Mutating a nanobody against a phosphopantetheine-binding protein

The target is a phosphopantetheine-binding protein from Actinomycetes: MAQNTEIGENTTSSTSSPDIGARVRDVVGSLVPGGRREVETGDQLTDLGFDSLGTLELAMALETEFDLGEVPEGQAVEMATVGDIEKLVSSLIGPTAAPGPQ

The starting nanobody, numbered sequentially like the target, is: QVQLVESGGGLVQAGASLRLSCAASGSLLLFLNYVMGWYRQAPGKQRELVAAISSDGGSTNYADSVKGRFTISRDRAKNMVYLQMNSLKPEDTAVYYCNFELSSLRGTYDSWGQGTQVTVSS

Predicted structure:
Amino acid sequence: MAQNTEIGENTTSSTSSPDIGARVRDVVGSLVPGGRREVETGDQLTDLGFDSLGTLELAMALETEFDLGEVPEGQAVEMATVGDIEKLVSSLIGPTAAPGPQ
Amino acid sequence: QVQLVESGGGLVQAGASLRLSCAASGSLLLFLNYVMGWYRQAPGKQRELVAAISSDGGSTNYADSVKGRFTISRDRAKNMVYLQMNSLKPEDTAVYYCNFELSSLRGTYDSWGQGTQVTVSS
Repeated sequence: MAQNTEIGENTTSSTSSPDIGARVRDVVGSLVPGGRREVETGDQLTDLGFDSLGTLELAMALETEFDLGEVPEGQAVEMATVGDIEKLVSSLIGPTAAPGPQ
Repeated sequence: QVQLVESGGGLVQAGASLRLSCAASGSLLLFLNYVMGWYRQAPGKQRELVAAISSDGGSTNYADSVKGRFTISRDRAKNMVYLQMNSLKPEDTAVYYCNFELSSLRGTYDSWGQGTQVTVSS
């Protein structure tokens, strides 16, 4: 029987950021026209049925979910696939998220 | 909600120039297709289109009364739209409102700024 009754591990794992892609896919999937579904990194937004209004709604949901700031000047990013969104969000919320050199 | 903040209004004499600016909130808007523009409303009159520009900058539209005097432009990276107003006339006196519009087959999303006063004295 596992001896790990010390719950501090949950706190440690909650500081991990490997779930950004999964969180992005959850937001996208929740807004797919026609109803929530699971989506994959390679999926095209247009193939999922996002039109201009749906993509605006998605953009606002992503900005809220991740508290996104301004996109840096010279950022060459597209929002054609779910993977594009995953990369964009990751670059905006944690480009230097490591505990720093200090 | 897309939020819009106008600036650059003021009191000027006929023949002068002003440049209006509008900042749109939303870091991901630069990847979308929409229209931004300027409307104006003088006391006792209906709000009217002044100028509009597509998000990619490839399409512009102007009211006849401002053609040749006003130029709309944009900065994609900063989510900014500008209205350069030259050769101002007293008839240009109005509150100028920035507008964001995104249309689809399902409907239209509109957002409006609070407005900035432009007053042109004779």

All structures and binding effects described here are computed, and none is measured.

1. When L32V is introduced into the starting design, predicted binding is essentially unchanged. Leu32, in the binder's CDR1 loop, rests against Thr55 and Leu56 on a target helix. Valine is a carbon shorter but reaches the same residues, so the extra length seems dispensable. The starting design stays in place.

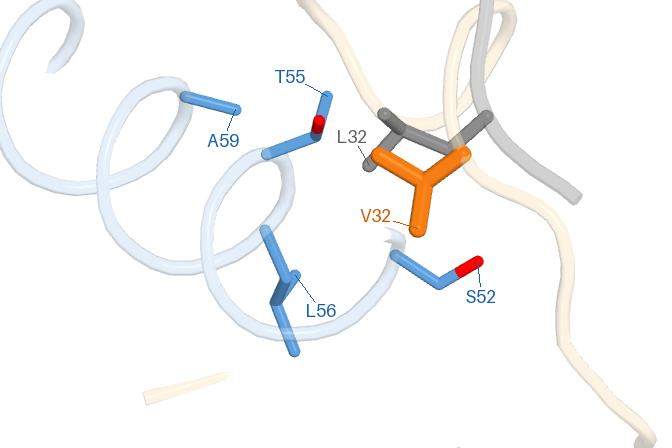
L32V beside target Thr55 and Leu56, with the old side chain in gray, the new one in orange and target residues in blue, as in every close-up. Only one of the repeated predictions is pictured each time, with dashes for its possible hydrogen bonds; the discussion ignores those that don't recur across predictions.

2. After L28N and L102F, predicted binding is greatly reduced, and the mutant has no reliable docked arrangement. Binder Leu28 normally nestles among target Ala59, Leu62, Glu63, Leu68 and Leu88, while Leu102 in CDR3 covers target Ser52, Leu53 and Leu56. A polar amide in a largely hydrophobic pocket could be costly, as could a bulky ring against the helix, but the effects cannot be separated.

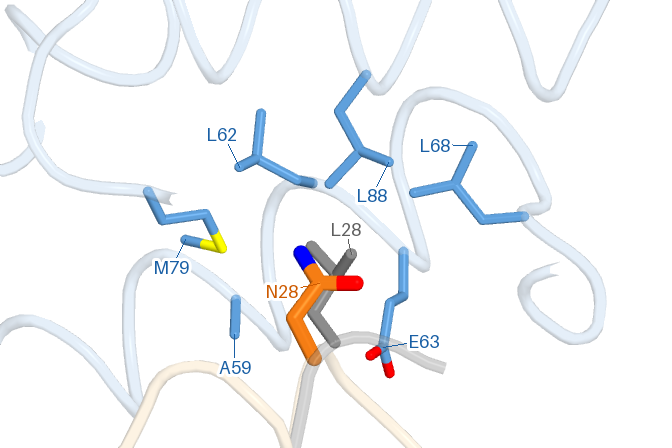
L28N laid onto the earlier design's pose, near target Ala59, Leu62, Leu68 and Leu88.

3. Carrying L105G, the binder is predicted to hold the target more strongly than the starting design does. Neither leucine nor glycine at this CDR3 position makes a lasting contact. Elsewhere, binder Phe31 gains contact with target Val71, and binder Arg106 with target Asp51. The benefit may be indirect, with glycine letting the loop settle more comfortably. This mutant becomes the best design so far.

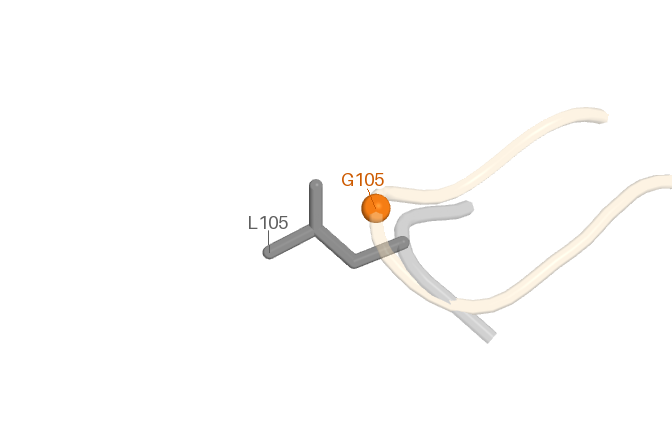
L105G, with no target residue near enough to be drawn.

4. With L28W, the expected result is a far looser complex than the best design so far. Tryptophan touches the same pocket residues as leucine, but its backbone no longer hydrogen-bonds to target Glu63. Binder Ser27 meets target Val71 but loses its hydrogen bond to the Gly69 backbone, and the contacts gained with L105G disappear. The large ring probably displaces CDR1, so hydrophobicity alone seems insufficient here.

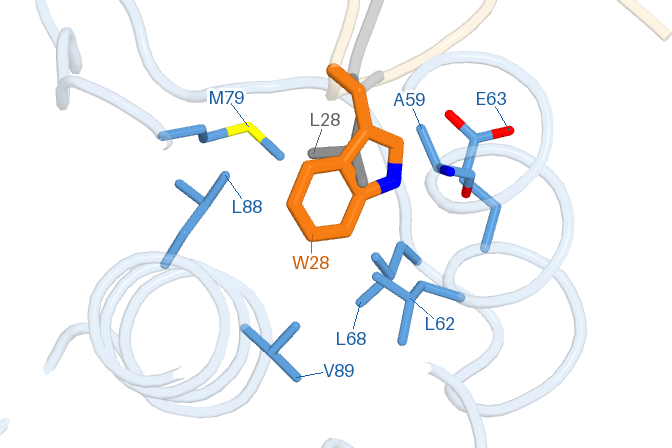
L28W among target Ala59, Leu62, Glu63, Leu68 and Leu88.

5. Following S104G, the binder is predicted to bind much more weakly, and no dependable pose emerges. In the best design so far, Ser104 of CDR3 hydrogen-bonds to target Asp51. Glycine removes that hydroxyl and, next to binder Gly105, may leave this particular version of the loop too mobile. Serine is retained.

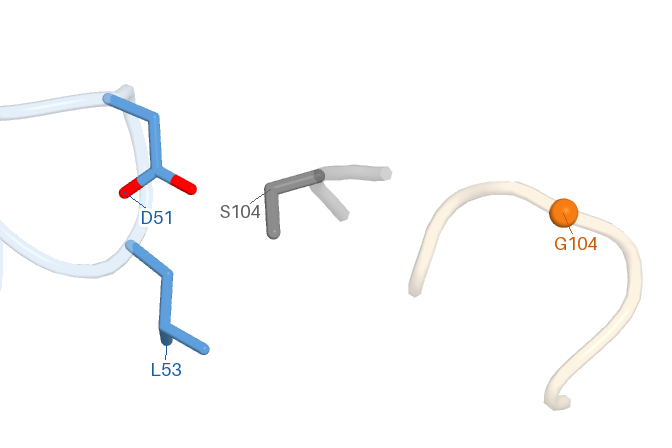
S104G laid onto the earlier design's pose, near target Asp51 and Leu53.

6. When L102H and S104W enter the best design so far, predicted binding is greatly weakened, and the model cannot place the binder with confidence. Histidine puts a polar ring where leucine covered target Ser52, Leu53 and Leu56. Tryptophan replaces the small hydroxyl that bonded to target Asp51. Either mutation could disrupt the fit at this end of the helix.

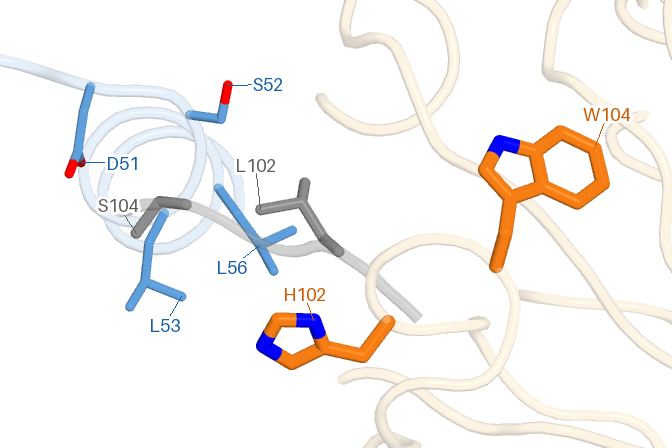
L102H and S104W laid onto the earlier design's pose, near target Asp51, Ser52, Leu53 and Leu56.

7. After F31L, predicted binding is reduced. Phe31 in CDR1 spans target Val71, Val77 and Met79, all in a loop region, along with the helical Leu88. Leucine keeps the others but misses Val71, and a new contact between binder Ala77 and target Glu73 does not make up the difference. This broad hydrophobic patch appears to suit the larger, flat ring, and Phe31 stays.

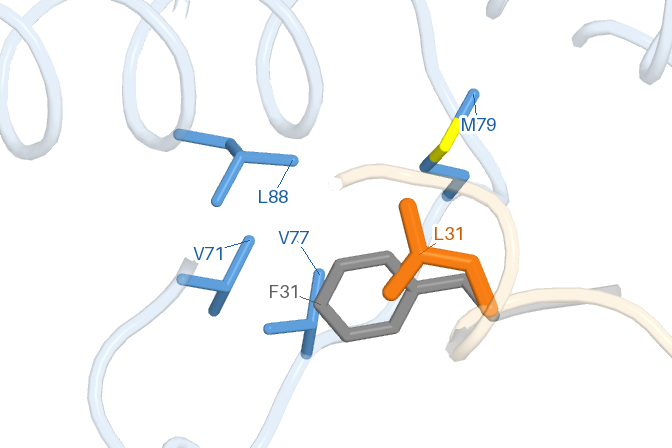
F31L against target Val71, Val77, Met79 and Leu88.

8. Carrying L102V and S104G, the binder forms a stronger predicted interaction than the best design so far. Val102 still covers target Ser52, Leu53 and Leu56. Gly104 only grazes target Asp51 and Leu53, but the backbone of binder Gly105 now hydrogen-bonds to Asp51, while binder Arg106 gives up its salt bridge there. In CDR1, Ser27 gains contact with target Glu63, and Leu32 with target Ala59. Since S104G alone fared badly, its effect seems to depend on position 102. Both mutations are carried forward.

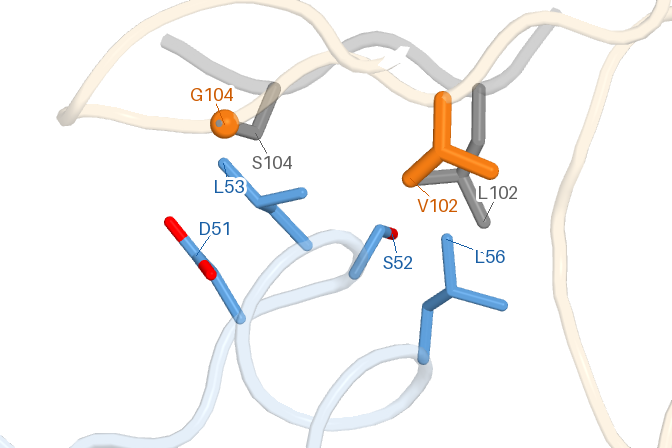
L102V and S104G beside target Asp51, Ser52, Leu53 and Leu56.

9. With L28G and S103V, the complex is expected to be far looser. Gly28 keeps the backbone hydrogen bond to target Glu63 but has no side chain to fill the pocket. The binder shifts, and its Ser27 loses its hold on target Glu63 and Leu68. In CDR3, Ser103 only brushed target Ser52 and Leu53, and valine makes no stable contact. The vacated pocket is the likelier cause, though neither mutation is tested alone.

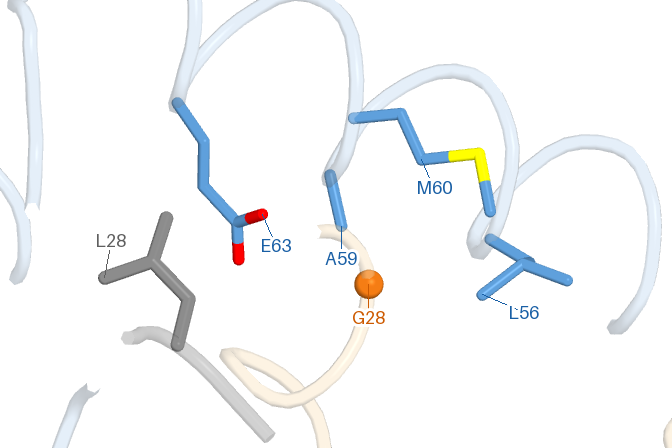
L28G with the old binder laid onto the new pose, near target Leu56, Ala59, Met60 and Glu63.

10. Following S27Y and Y109L, the binder is predicted to bind much more weakly. Ser27 in CDR1 hydrogen-bonds to target Glu63 and to the backbone of Leu68 and Gly69. Tyrosine loses these bonds while reaching target Glu70, Val71 and Leu88, and binder Leu28 slips off Leu62, Glu63 and Leu68. In CDR3, Leu109 keeps tyrosine's contact with target Leu56 and adds Leu53. Crowding around Leu28 is a plausible explanation, but either mutation may contribute.

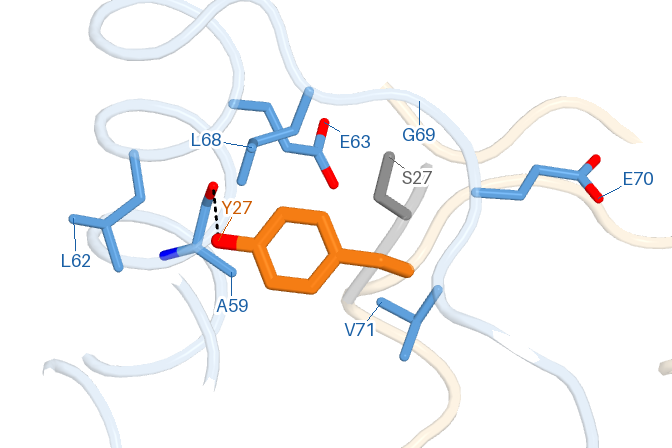
S27Y near target Glu63, Leu68, Gly69, Glu70 and Val71.

11. When F31L and Y109R are introduced together, predicted binding is greatly weakened. Leu31 touches target Val77, Ile85 and Leu88 but misses Val71 and Met79. Arg109 leaves target Leu56 for Leu53. Binder Ser27 and Leu32 also lose contacts, although the backbone of binder Asn33 gains a hydrogen bond to target Ser52. F31L was already unfavorable in an earlier design, and a charge beside hydrophobic leucines may add to the cost.

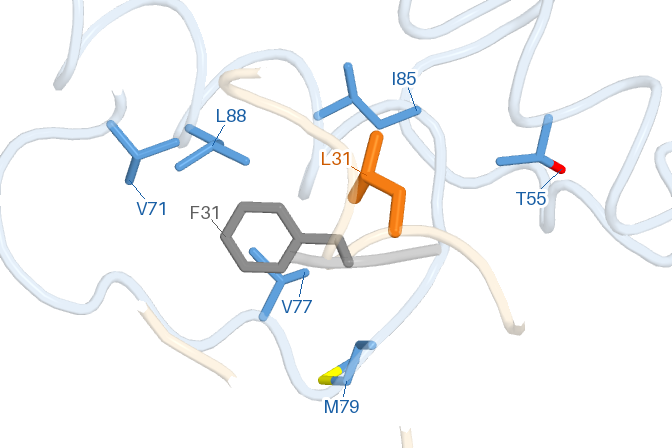
F31L among target Val71, Val77, Met79, Ile85 and Leu88.

12. After R106K and Y109I, predicted binding is sharply reduced. In the best design so far, binder Arg106 lies against target Leu53 and forms a salt bridge with Glu57. Lysine keeps the positive charge but sustains neither contact. Ile109 touches target Leu53 instead of Leu56, and binder Leu32 loses target Ala59. Arginine's reach and broad guanidinium group may matter, though the cost cannot be assigned to one mutation.

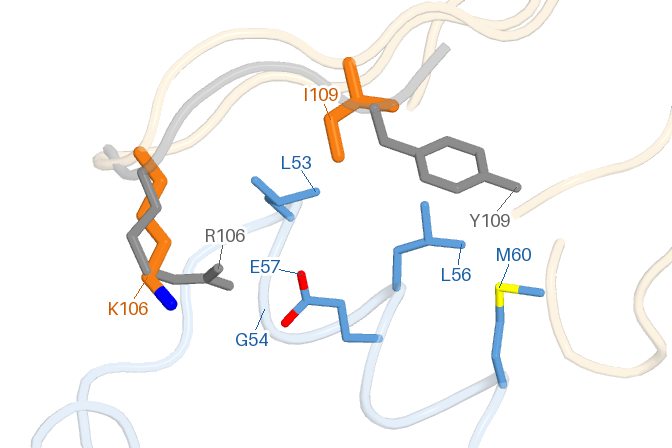
Y109I and R106K near target Leu53, Leu56 and Glu57.

13. Carrying R106Y, the binder forms a weaker predicted interaction than the best design so far. Tyrosine still lies against target Leu53 but, being uncharged, cannot form the salt bridge with Glu57. With no other contact changing, the charge pairing is the likely reason that arginine does better, and Arg106 is retained.

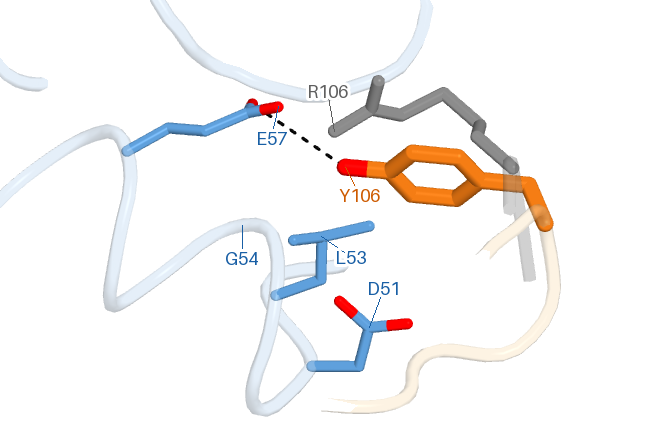
R106Y near target Asp51, Leu53 and Glu57.

14. With G105N and Y109D, the expected complex is far looser, and no convincing pose is found. Binder Gly105 had offered its backbone to target Asp51, in a loop shape that asparagine might disturb. Aspartate replaces the ring resting on target Leu56 and brings negative charge to an already acidic target. Either mutation, or both, could be responsible.

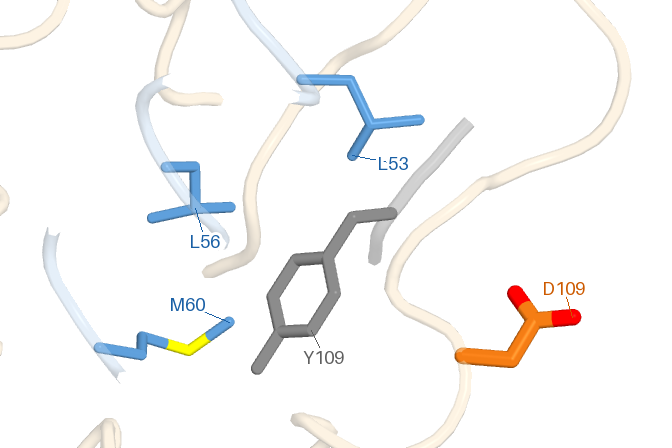
Y109D laid onto the earlier design's pose, near target Leu53, Leu56 and Met60.

15. Following F31M, the binder is predicted to bind much more weakly. Methionine only skims target Val77 and Met79, and misses Val71 and Leu88. Binder Ser27 loses contacts with target Glu63 and Leu68, and binder Leu32 loses target Ala59. A slender, flexible chain seems a poor substitute for the rigid ring, which may also steady the rest of CDR1.

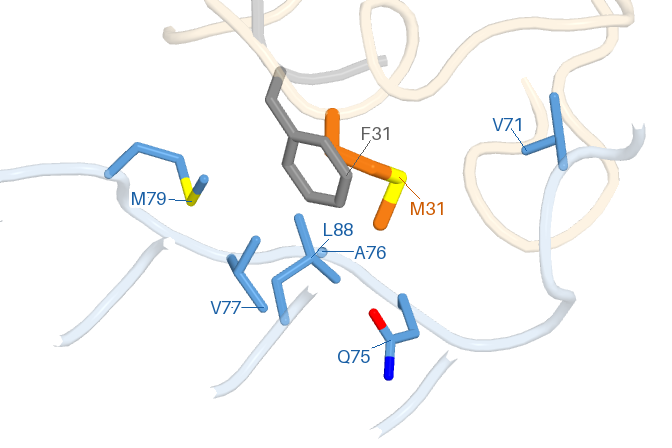
F31M near target Val71, Val77, Met79 and Leu88.

16. When G104S restores the original serine, predicted binding is essentially unchanged. Where glycine made only glancing contact, serine touches target Asp51 and Leu53 and hydrogen-bonds to Asp51. Binder Arg106 regains its salt bridge to Asp51, while binder Gly105 loses its backbone bond there. These arrangements look interchangeable when Val102 is present, which suggests that L102V supplied the gain in mutant 8. The best design so far keeps Gly104.

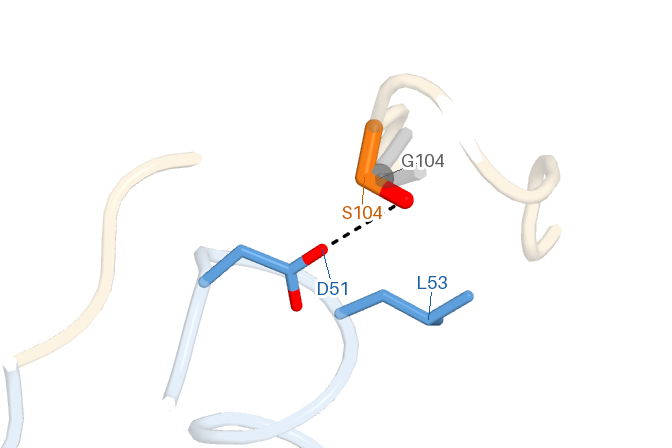
G104S beside target Asp51 and Leu53.

17. After F31I and Y109F, predicted binding is greatly reduced. Ile31 leaves the hydrophobic patch and touches only target Thr55. The binder shifts, its Ser27 losing target Leu68 and its Leu32 losing target Ala59. Phe109 preserves tyrosine's contact with target Leu56. This and the earlier results at position 31 point toward F31I, although neither mutation is isolated.

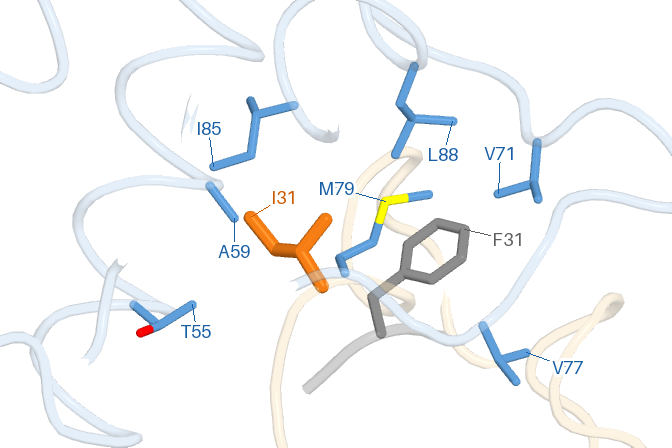
F31I near target Thr55, Val71, Val77, Met79 and Leu88.

18. Carrying L32V, the binder forms a stronger predicted interaction than the best design so far. Valine keeps target Thr55 and Leu56 but gives up Ala59, and binder Phe31 trades target Val71 for Glu78. These contacts do not readily explain the gain. The same mutation was neutral in the starting design, so its value apparently depends on the intervening CDR3 mutations. It is carried forward.

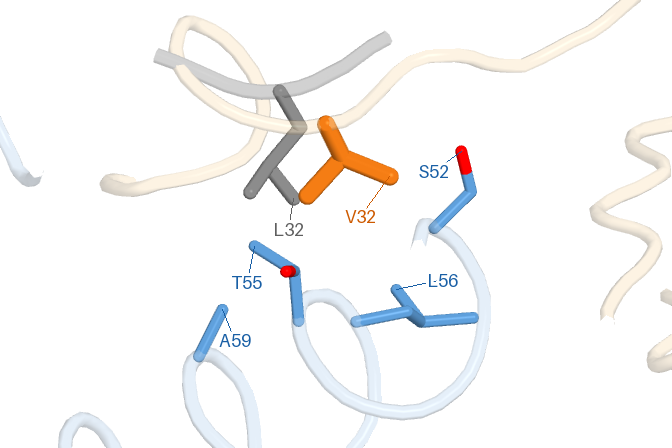
L32V beside target Ser52, Thr55, Leu56 and Ala59.

Mutant 18 is the best design overall. It carries L32V, L102V, S104G and L105G, and is predicted to bind far better than the starting design, with moderate confidence in the modelled interface.

Its sequence is: QVQLVESGGGLVQAGASLRLSCAASGSLLLFVNYVMGWYRQAPGKQRELVAAISSDGGSTNYADSVKGRFTISRDRAKNMVYLQMNSLKPEDTAVYYCNFEVSGGRGTYDSWGQGTQVTVSS

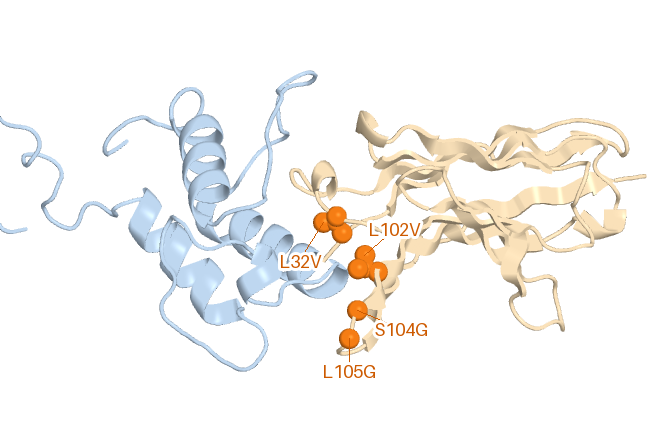
The whole final complex, with the target in pale blue, the binder in pale orange and the side chains that differ from the start as orange spheres.

The predictions favor a binder whose CDR1 supplies well-fitted hydrophobic anchors. Position 28 prefers leucine, set against target Ala59, Leu62 and Leu68, with its backbone bonded to Glu63. Position 31 prefers phenylalanine, spread over target Val77, Met79 and Leu88. Beside them, a small serine at 27 hydrogen-bonds to target Glu63 and Gly69.

Along the target helix bearing Leu53 and Leu56, the predictions favor compact valines at binder positions 32 and 102, and retain the aromatic Phe100 and Tyr109 on Leu56, though neither is changed alone. The CDR3 tip does best with glycine at 105, glycine or serine at 104 when Val102 is present, and arginine at 106, together engaging the target's acidic Asp51 and Glu57.

The clearest things to avoid are an oversized ring at 28, leucine or methionine at 31, and loss of the charge at 106. Mutants with a polar residue or glycine at 28, a ring at 27, 102 or 104, or a charge at 109 also fare poorly in the predictions, though each carries a second mutation that may share the blame.